This page follows a minibinder of 91 residues against Thioredoxin domain-containing protein 12-like isoform X1, from Psyllidae (the sequence may be one domain of it). All structures and binding outcomes here are computed; nothing has been measured.

Target sequence: MCLMMNIGCFVLFLSSVSSKQPNYARGFGDHLKWQLLDQGLTAAKESRKPIMAVFHKSWCGACRSLGPKVANSDKIAELSKHFELINVYDDEEPDDNKYFPDGSYIPRILFLDADGEVDRKIYNQKGSKEHKYFYYNAQSIVDSMQHAMQHYQADKEL

Starting design: MLREQAERVFRALESDDDEDAEESRFYLLFLFDMNRGKLDRKIRSEEEFDEVVDRLAAALRRVRREARGLSREERRRILEEAMRRIVERLA

The predicted pose of the binder on its target:
């Protein structure tokens, strides 16, 4: 099959690729700009925004319960404008210990700086002491997003 | 199989509008997910799986009923012990 590449065809192809860029929400809100890990890390280096990264599995009951709470939160949607959002799903999870600060359980929500380093000071302060990065409602996520914004803003002013 | 079993547990653990009650449900779902390897090795029949589901639901109801004066950490510990006992009772 011969692919005809002319100016019109090329422009349409580029537009289609851009408009067809998949949303990687996987139940965490199709209106939010979720990205793959490598894409989001690259984007954060360029934008200098902090990262909120969700680690989850397709068969995880707690993950499936959390997704809609994130998706339905207007406050998370507003705050998300200040973050690069990363969705790490199933086998996309890398074998790198920095993403497991207190264990490999799921779901896990980690906050990273613009250079991709995990900020262990940002965790669910009302949550389990053994599973600090486990979140179960939108408000706890909002609290951590606000904490991360304050921490990131302080670093930028130096 | 993992998806089907997870779905049955997810449906058996009732949602609640109360924040503390819903936290307990989320944590129990989380504990089930964390113990899947052990449960998969120990459960030998649909009857055993049904009993596990029933015990998980009963544990959630007990914690919700007995939550008077318990901290969130104390409620989580009760659920952890319930999960441990469920795993230990399997052959």
């Amino acid at each position: 099959m011969c692919l005809m590449m002319n100016i019109g065809c090329f422009v349409l192809f580029l537009s289609s690729v851009s408009s067809k860029q998949p949303n990687y929400a996987r139940g965490f809100g199709d209106h939010l700009k979720w990205q793959l890990l490598d894409q989001g890390l690259t984007a954060a280096k360029e934008s200098r925004k902090p990262i909120m990264a969700v680690f989850h599995k397709s068969w995880c009951g707690a993950c499936r319960s959390l997704g809609p709470k994130v998706a339905n939160s207007d406050k998370i949607a507003e705050l998300s404008k200040h973050f690069e959002l990363i969705n790490v799903y199933d086998d996309e999870e890398p074998d790198d210990n920095k993403y497991f600060p207190d264990g490999s359980y799921i779901p896990r929500i980690l906050f990273l700086d613009a250079d991709g380093e995990v900020d262990r000071k940002i965790y669910n302060q009302k949550g389990s002491k053994e599973h600090k990065y486990f979140y179960y409602n939108a408000q706890s996520i909002v609290d951590s997003m606000q904490h991360a914004m304050q921490h990131y803003q302080a670093d930028k002013e130096l | 199989m993992l998806r089907e079993q997870a779905e049955r547990v997810f449906r058996a653990l009732e949602s609640d509008d109360d924040e503390d009650a819903e936290e307990s449900r989320f944590y129990l779902l989380f504990l089930f997910d964390m113990n899947r390897g052990k449960l998969d090795r120990k459960i030998r029949s649909e009857e055993e799986f049904d009993e596990v589901v029933d015990r998980l639901a009963a544990a959630l109801r007990r914690v919700r009923r007995e939550a008077r004066g318990l901290s969130r950490e104390e409620r989580r510990r009760i659920l952890e012990e319930a999960m441990r006992r469920i795993v230990e009772r399997l052959a």

In its modelled pose, the starting design lays helices 1 and 2 across the target, with helix 4 at the edge. Phe26, in the middle of helix 2, sits among the target's Ser65, Leu66, Lys69, Phe134 and Tyr136. Nearby, Phe30 meets the target's Tyr105, Ile106, His131 and Phe134, and Leu29 lies against its Gly61 and Ala62. Around this greasy centre, the binder's Glu7 forms a salt bridge with the target's Arg64, its Arg25 hydrogen-bonds to Ser65, and its Asp33 hydrogen-bonds to the backbone of Gly61 and Ala62. Each variant below is compared with the parent sequence, meaning the best design so far.

The first variant carries E23D in helix 2 and R72P in helix 4. All told, it is predicted to bind the target about as strongly as the parent sequence, which stays as it is. Glu23 contacts and hydrogen-bonds to the target's Tyr136; Asp23 keeps the contact but loses the hydrogen bond. Arg72 only grazes Lys126 and Tyr136, and Pro72 has no lasting contact, so little was at stake there.

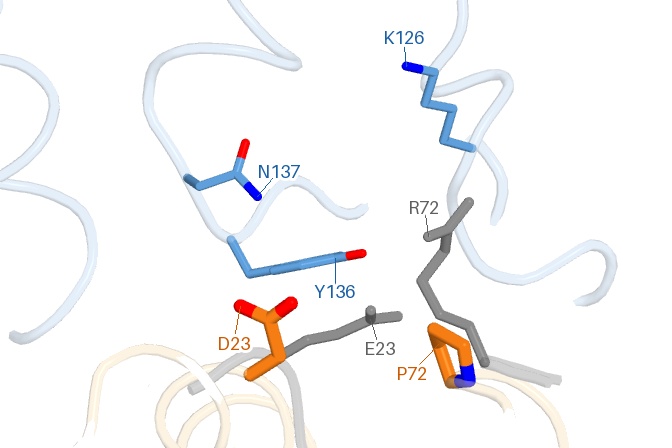
Close-up of E23D and R72P, with the old side chains in gray, the new ones in orange and the target's Lys126, Tyr136 and Asn137 in blue. Only one of the repeated predictions is pictured each time, with dashes for its possible hydrogen bonds; the text goes by what most predictions agree on, which may be fewer bonds.

Next come D33E in helix 2 and E73D in helix 4. This double mutant should bind the target less avidly than the parent sequence, which is kept. Asp33 lies against the target's Trp59 and Cys60 and hydrogen-bonds to the backbone of Gly61 and Ala62, while Glu73 has no steady contact. The variant's pose is too uncertain to show what replaces these contacts. Both substitutions keep the negative charge, and neither can be blamed alone.

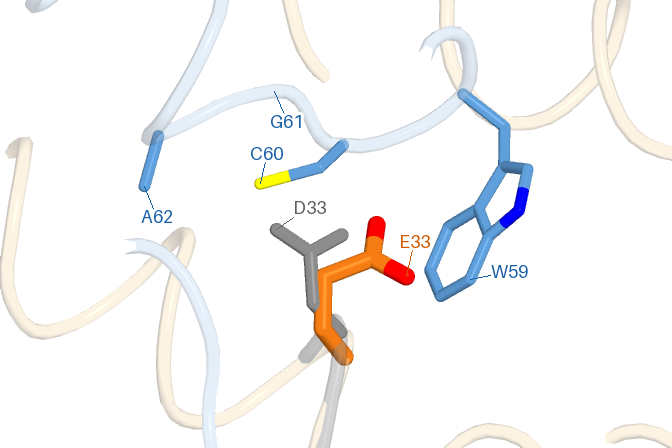
Close-up of D33E beside the target's Trp59, Cys60, Gly61 and Ala62.

The third variant pairs F26Y with F30N, both in helix 2. The predicted outcome is a large loss of binding to the target, and the parent sequence is unchanged. Phe26 and Phe30 fill the central patch, touching Phe134 from two positions. The model does not place the variant reliably. The likely reason is that polar groups, above all the small amide of Asn30, suit this patch poorly, though the two effects are not separated.

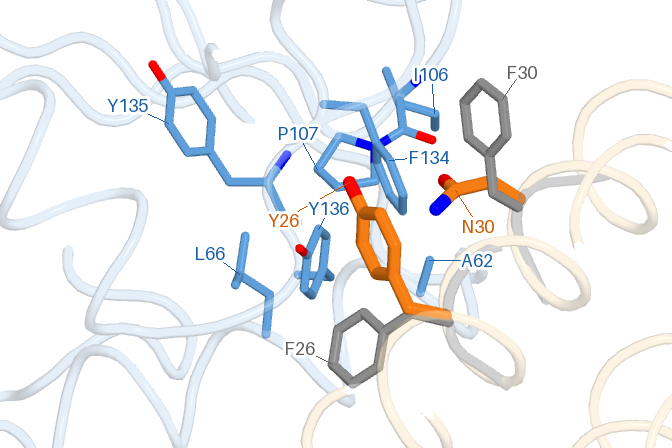
F26Y and F30N, with the variant laid onto the earlier design's pose, near the target's Ala62, Leu66, Ile106, Pro107, Phe134, Tyr135 and Tyr136.

F26M and D33E are then tried together. With both in place, the target is predicted to be engaged far better than by the parent sequence, and this variant becomes the new parent. Met26 keeps Phe26's contacts with the target's Ser65, Leu66, Lys69 and Tyr136 but gives up Phe134. Glu33 stays against Trp59 without the earlier backbone hydrogen bonds. The contacts listed do not explain so large a gain, and the two substitutions share it.

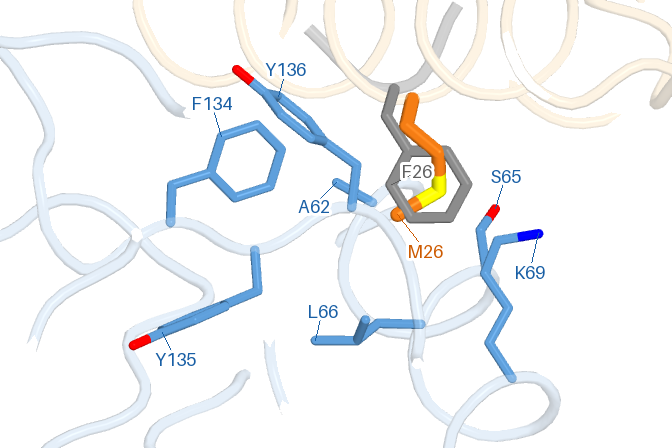
Close-up of F26M among the target's Ala62, Ser65, Leu66, Lys69, Phe134, Tyr135 and Tyr136.

E7W changes helix 1 alone. When it is applied, predicted contact with the target should persist about unchanged, and the parent sequence stays. Glu7's salt bridge with the target's Arg64 gives way to Trp7 lying against Trp59 and Arg64. The broad aromatic surface may offset the lost charge pairing. Elsewhere, the binder's Arg36 gains a hydrogen bond to the backbone of Trp59, but its Arg25 comes close to the like-charged Lys69.

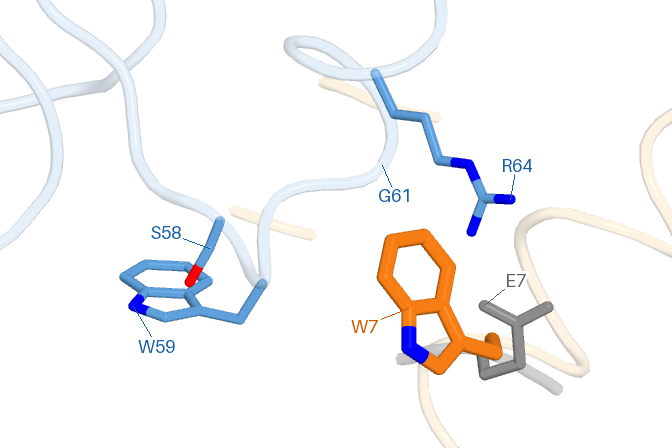
Close-up of E7W beside the target's Ser58, Trp59, Gly61 and Arg64.

E19Y and E23L both alter helix 2 near its start. All told, this variant is predicted to bind the target much more weakly, so the parent sequence is retained. Glu19 makes only a glancing contact with the target's Asn137, whereas Glu23 lies against Tyr136. The new pose cannot be trusted, so the contacts made by Tyr19 and Leu23 are unknown. Both substitutions remove a negative charge, but the cause remains open.

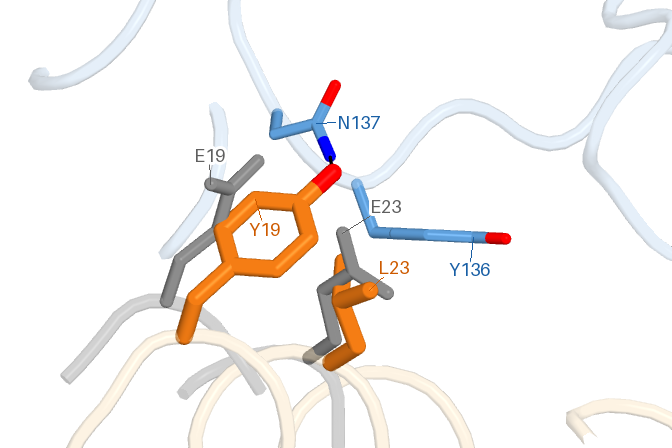
Close-up of E23L and E19Y near the target's Tyr136 and Asn137.

M26D is a single substitution in the middle of helix 2. The mutant should bind the target far less avidly than the parent sequence, which stands. Met26 rests on the target's Ser65, Leu66, Lys69 and Tyr136. Asp26 finds polar partners, with a hydrogen bond to Ser65 and a salt bridge to Lys69, and still touches Tyr136, but it loses Leu66. The inference is that these polar contacts do not repay the loss of a greasy side chain.

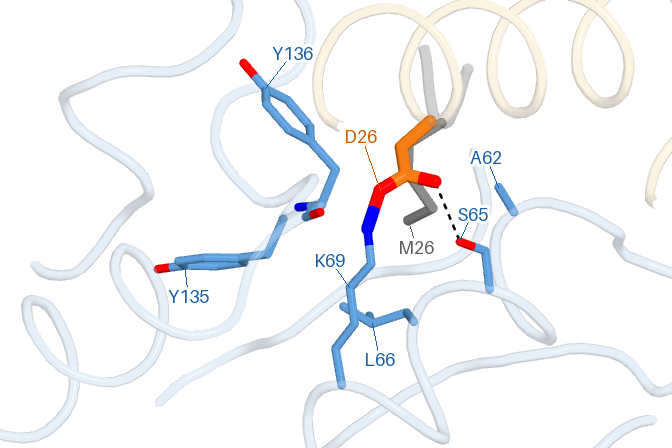
Close-up of M26D among the target's Ala62, Ser65, Leu66, Lys69, Tyr135 and Tyr136.

M26F and L29D come together in helix 2. Their predicted outcome is a large loss of binding to the target, and the parent sequence remains. M26F restores the starting residue, while L29D puts a charge where Leu29 lies against the target's Gly61 and Ala62. No dependable pose is available. The charge at position 29 is a plausible culprit, but the pair does not isolate it.

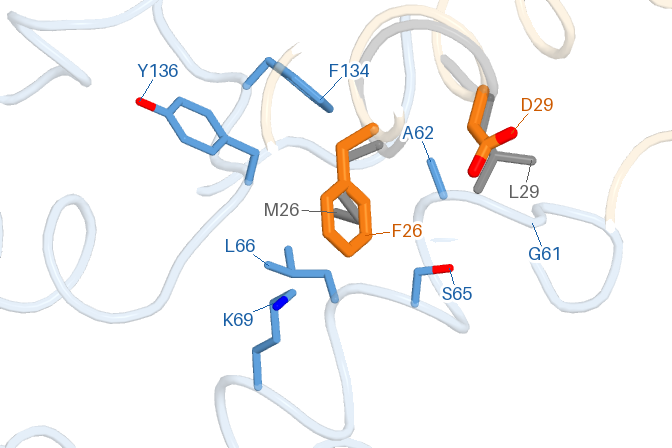
Close-up of M26F and L29D near the target's Gly61, Ala62, Ser65, Leu66, Lys69, Phe134 and Tyr136.

R25Q in helix 2 is combined with R76Q in helix 4. With both in place, the target is predicted to be engaged far worse than by the parent sequence, which is kept. Arg25 hydrogen-bonds to the target's Ser65; Gln25 holds no steady contact. Arg76 hydrogen-bonds to Tyr136 and to the backbone of Lys126 and Gly127, and Gln76 retains only the bond to Tyr136. The shorter, uncharged side chains probably reach fewer partners, though their shares of the loss are unknown.

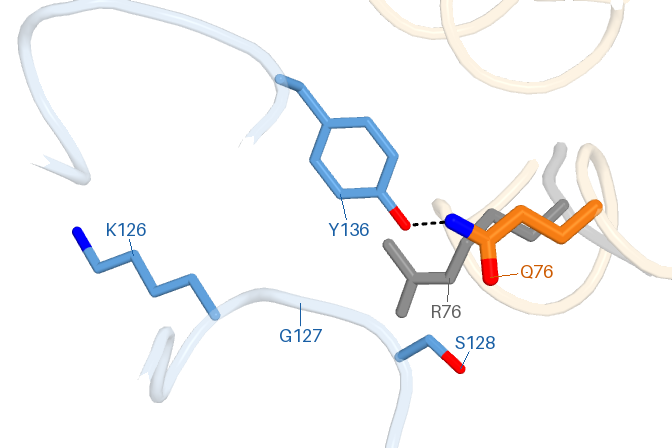
Close-up of R76Q beside the target's Lys126, Gly127, Ser128 and Tyr136.

E7D in helix 1 is paired with R25I in helix 2. When they are applied, predicted contact with the target should weaken greatly, and the parent sequence does not change. Glu7 has its salt bridge with the target's Arg64, and Arg25 its hydrogen bond to Ser65. The variant's placement is unreliable, but Ile25 cannot make a side-chain hydrogen bond, which may contribute. Asp7 keeps the charge on a shorter side chain, and its effect is not separated.

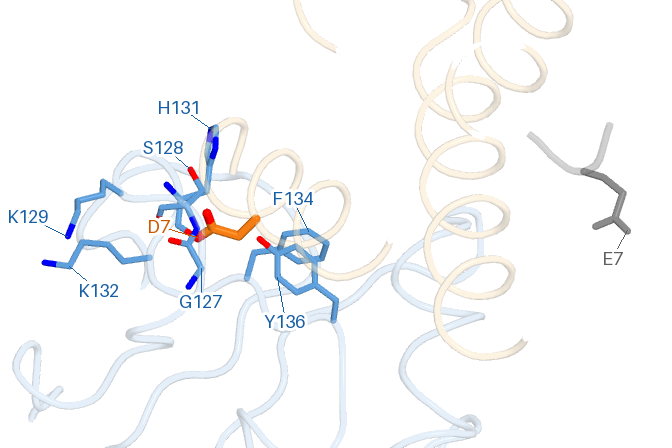
E7D, with the variant laid onto the earlier design's pose, near the target's Gly127, Ser128, Lys129, His131, Lys132, Phe134 and Tyr136.

E33K reverses a charge in helix 2. All told, the variant is predicted to bind the target much more weakly, leaving the parent sequence in place. Glu33 lies against the target's Trp59. Where Lys33 goes is unclear, as the pose is not reliable. Since this is the only substitution, the loss belongs to it, and the switch from negative to positive charge is the likely reason.

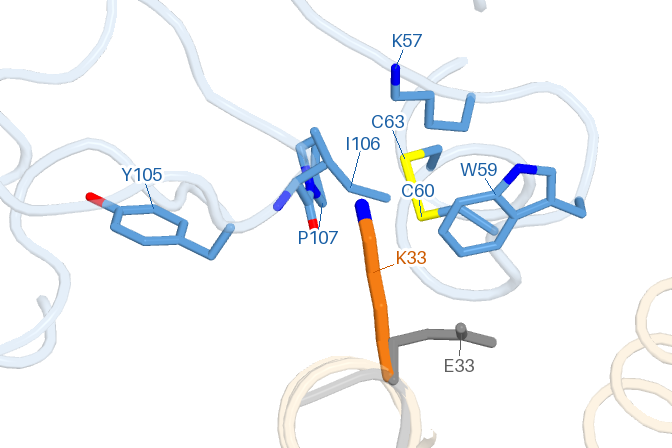
E33K, with the variant laid onto the earlier design's pose, near the target's Lys57, Trp59, Cys60, Cys63, Tyr105, Ile106 and Pro107.

Y27V trims an aromatic side chain in helix 2. The mutant should bind the target more avidly than the parent sequence and replaces it. Tyr27 touches the target's Phe134, whereas the smaller Val27 lies against Tyr136. The binder's Glu23 gains contact with Asn137 and its Arg72 with Tyr136, while Glu22 loses its salt bridge with Lys69. With contacts both won and lost, they do not clearly account for the gain.

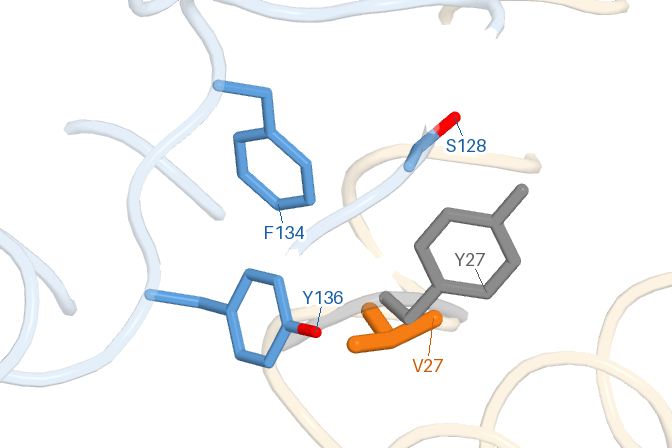
Close-up of Y27V near the target's Ser128, Phe134 and Tyr136.

E22A removes a charge from helix 2. The predicted outcome is no real change in binding to the target, and the parent sequence stays. Glu22 only brushes the target's Ser65 and Lys69, and Ala22 still skims Lys69. With so slight a contact to begin with, there is probably little to lose.

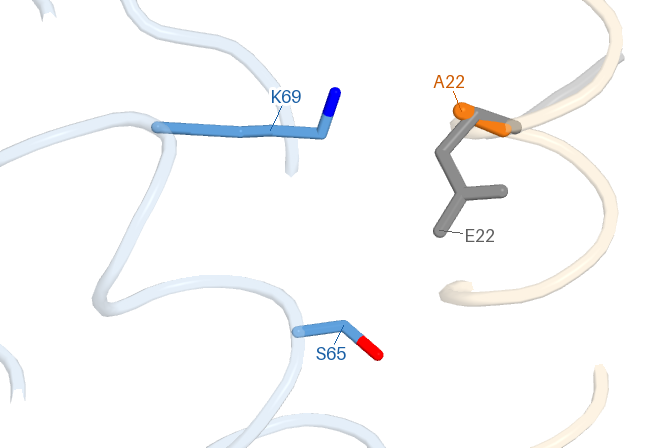
Close-up of E22A beside the target's Ser65 and Lys69.

E23S in helix 2 is joined by R76P in helix 4. With both in place, the target is predicted to be engaged far worse than by the parent sequence, which is retained. Ser23 keeps Glu23's contact with the target's Tyr136 but not with Asn137. Pro76 still touches Ser128 but loses Arg76's hydrogen bond to Tyr136, as its side chain has no polar group. That may matter, though the binder's Arg3 also loses its bond to Ser58, and the two substitutions are not separated.

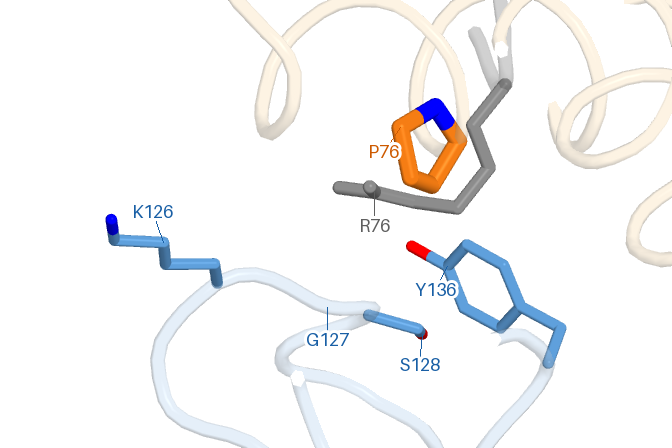
Close-up of R76P beside the target's Lys126, Gly127, Ser128 and Tyr136.

A6I in helix 1 accompanies F30Y in helix 2. When they are applied, predicted contact with the target should weaken greatly, so the parent sequence holds. Ile6 sits more firmly on the target's Trp59 than Ala6 does. Tyr30 keeps Tyr105, His131 and Phe134, adds a hydrogen bond to His131, and loses Ile106. The added hydroxyl may suit this greasy pocket poorly, but the larger residue at position 6 could equally be at fault.

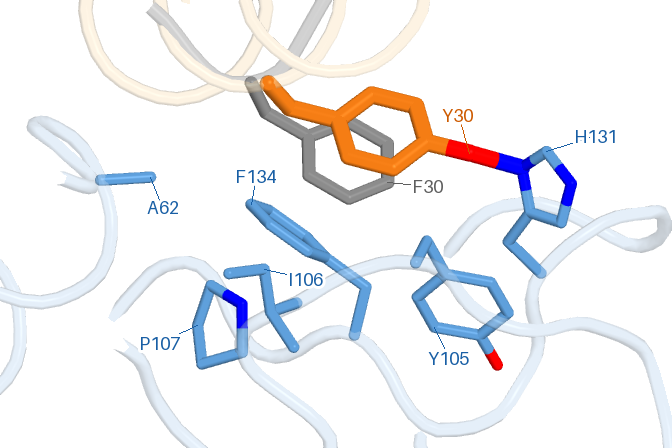
Close-up of F30Y among the target's Ala62, Tyr105, Ile106, Pro107, His131 and Phe134.

F10W in helix 1 is combined with M26I in helix 2. All told, this variant is predicted to bind the target more strongly, and it becomes the parent sequence. Trp10 keeps Phe10's contacts with the target's Gly61 and Arg64. Ile26 holds Ser65, Lys69 and Tyr136, gives up Leu66, and reaches Ala62 and Phe134. Both positions stay hydrophobic, which fits their surroundings, but the gain cannot be divided between them.

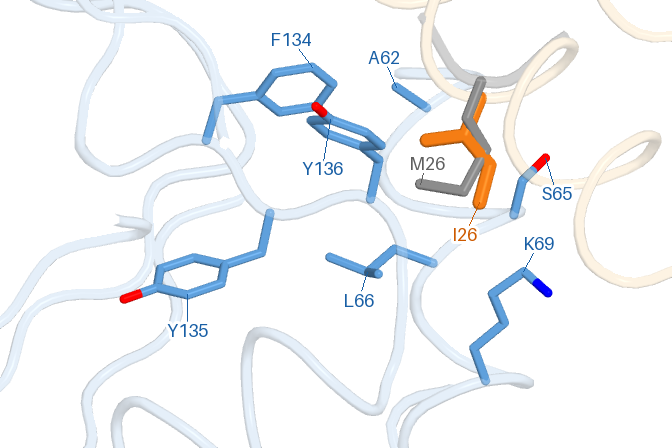
Close-up of M26I among the target's Ala62, Ser65, Leu66, Lys69, Phe134, Tyr135 and Tyr136.

E7W returns, now with E23Q in helix 2. This double mutant should bind the target less avidly than the parent sequence, which stands. Trp7 lies against the target's Arg64 in place of Glu7's salt bridge. Gln23 keeps Tyr136 and Asn137 and adds a hydrogen bond to Asn137. Elsewhere, Ile26 loses Lys69 and Arg76 its hydrogen bond to Tyr136. Two negative charges are gone, but which one matters is unresolved.

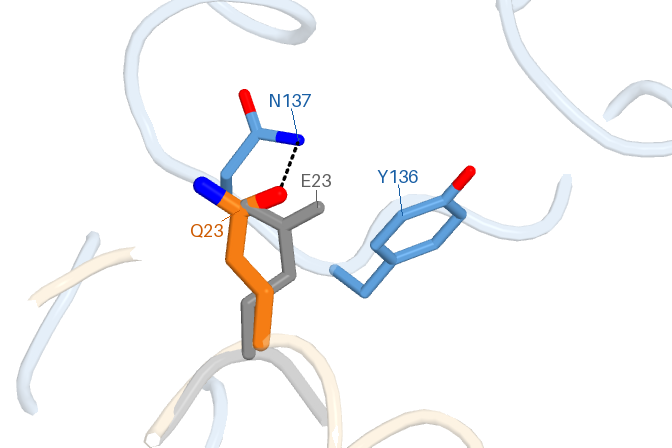
Close-up of E23Q beside the target's Tyr136 and Asn137.

The best design overall is therefore the F10W, M26I variant, which differs from the start by F10W, F26I, Y27V and D33E and is predicted to bind far more strongly.

Final design: MLREQAERVWRALESDDDEDAEESRIVLLFLFEMNRGKLDRKIRSEEEFDEVVDRLAAALRRVRREARGLSREERRRILEEAMRRIVERLA

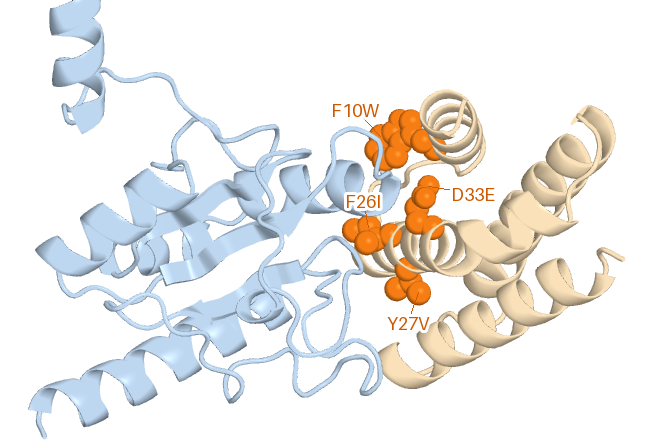
The whole final complex, with the target in pale blue, the binder in pale orange and the side chains that differ from the start as orange spheres.

What this target wants, as far as the predictions go, is a hydrophobic stripe along helix 2 with charged residues around it. Position 26 favors a greasy side chain such as Ile or Met against the target's Ala62, Ser65, Lys69 and Tyr136; Asp there is clearly disfavored. Leu29 and Phe30 are best left alone, since every variant that changes them is predicted to do much worse, though always alongside another substitution. Val is preferred to Tyr at position 27. Trp at position 10 is compatible with Gly61 and Arg64, but its own benefit is unproven.

Around the stripe, position 33 favors a negative charge near Trp59 and should not become Lys; whether Glu beats Asp is unsettled. Arg25 and Arg76 look worth keeping for their hydrogen bonds to Ser65 and Tyr136, again on evidence from paired substitutions. At position 7, Glu can pair with Arg64, and Trp alone is tolerated in an earlier parent. Position 22 is free to vary. Position 23 tolerates Asp alongside R72P, while its Leu, Ser and Gln versions all sit in weaker pairs, so an acidic residue is the safer choice.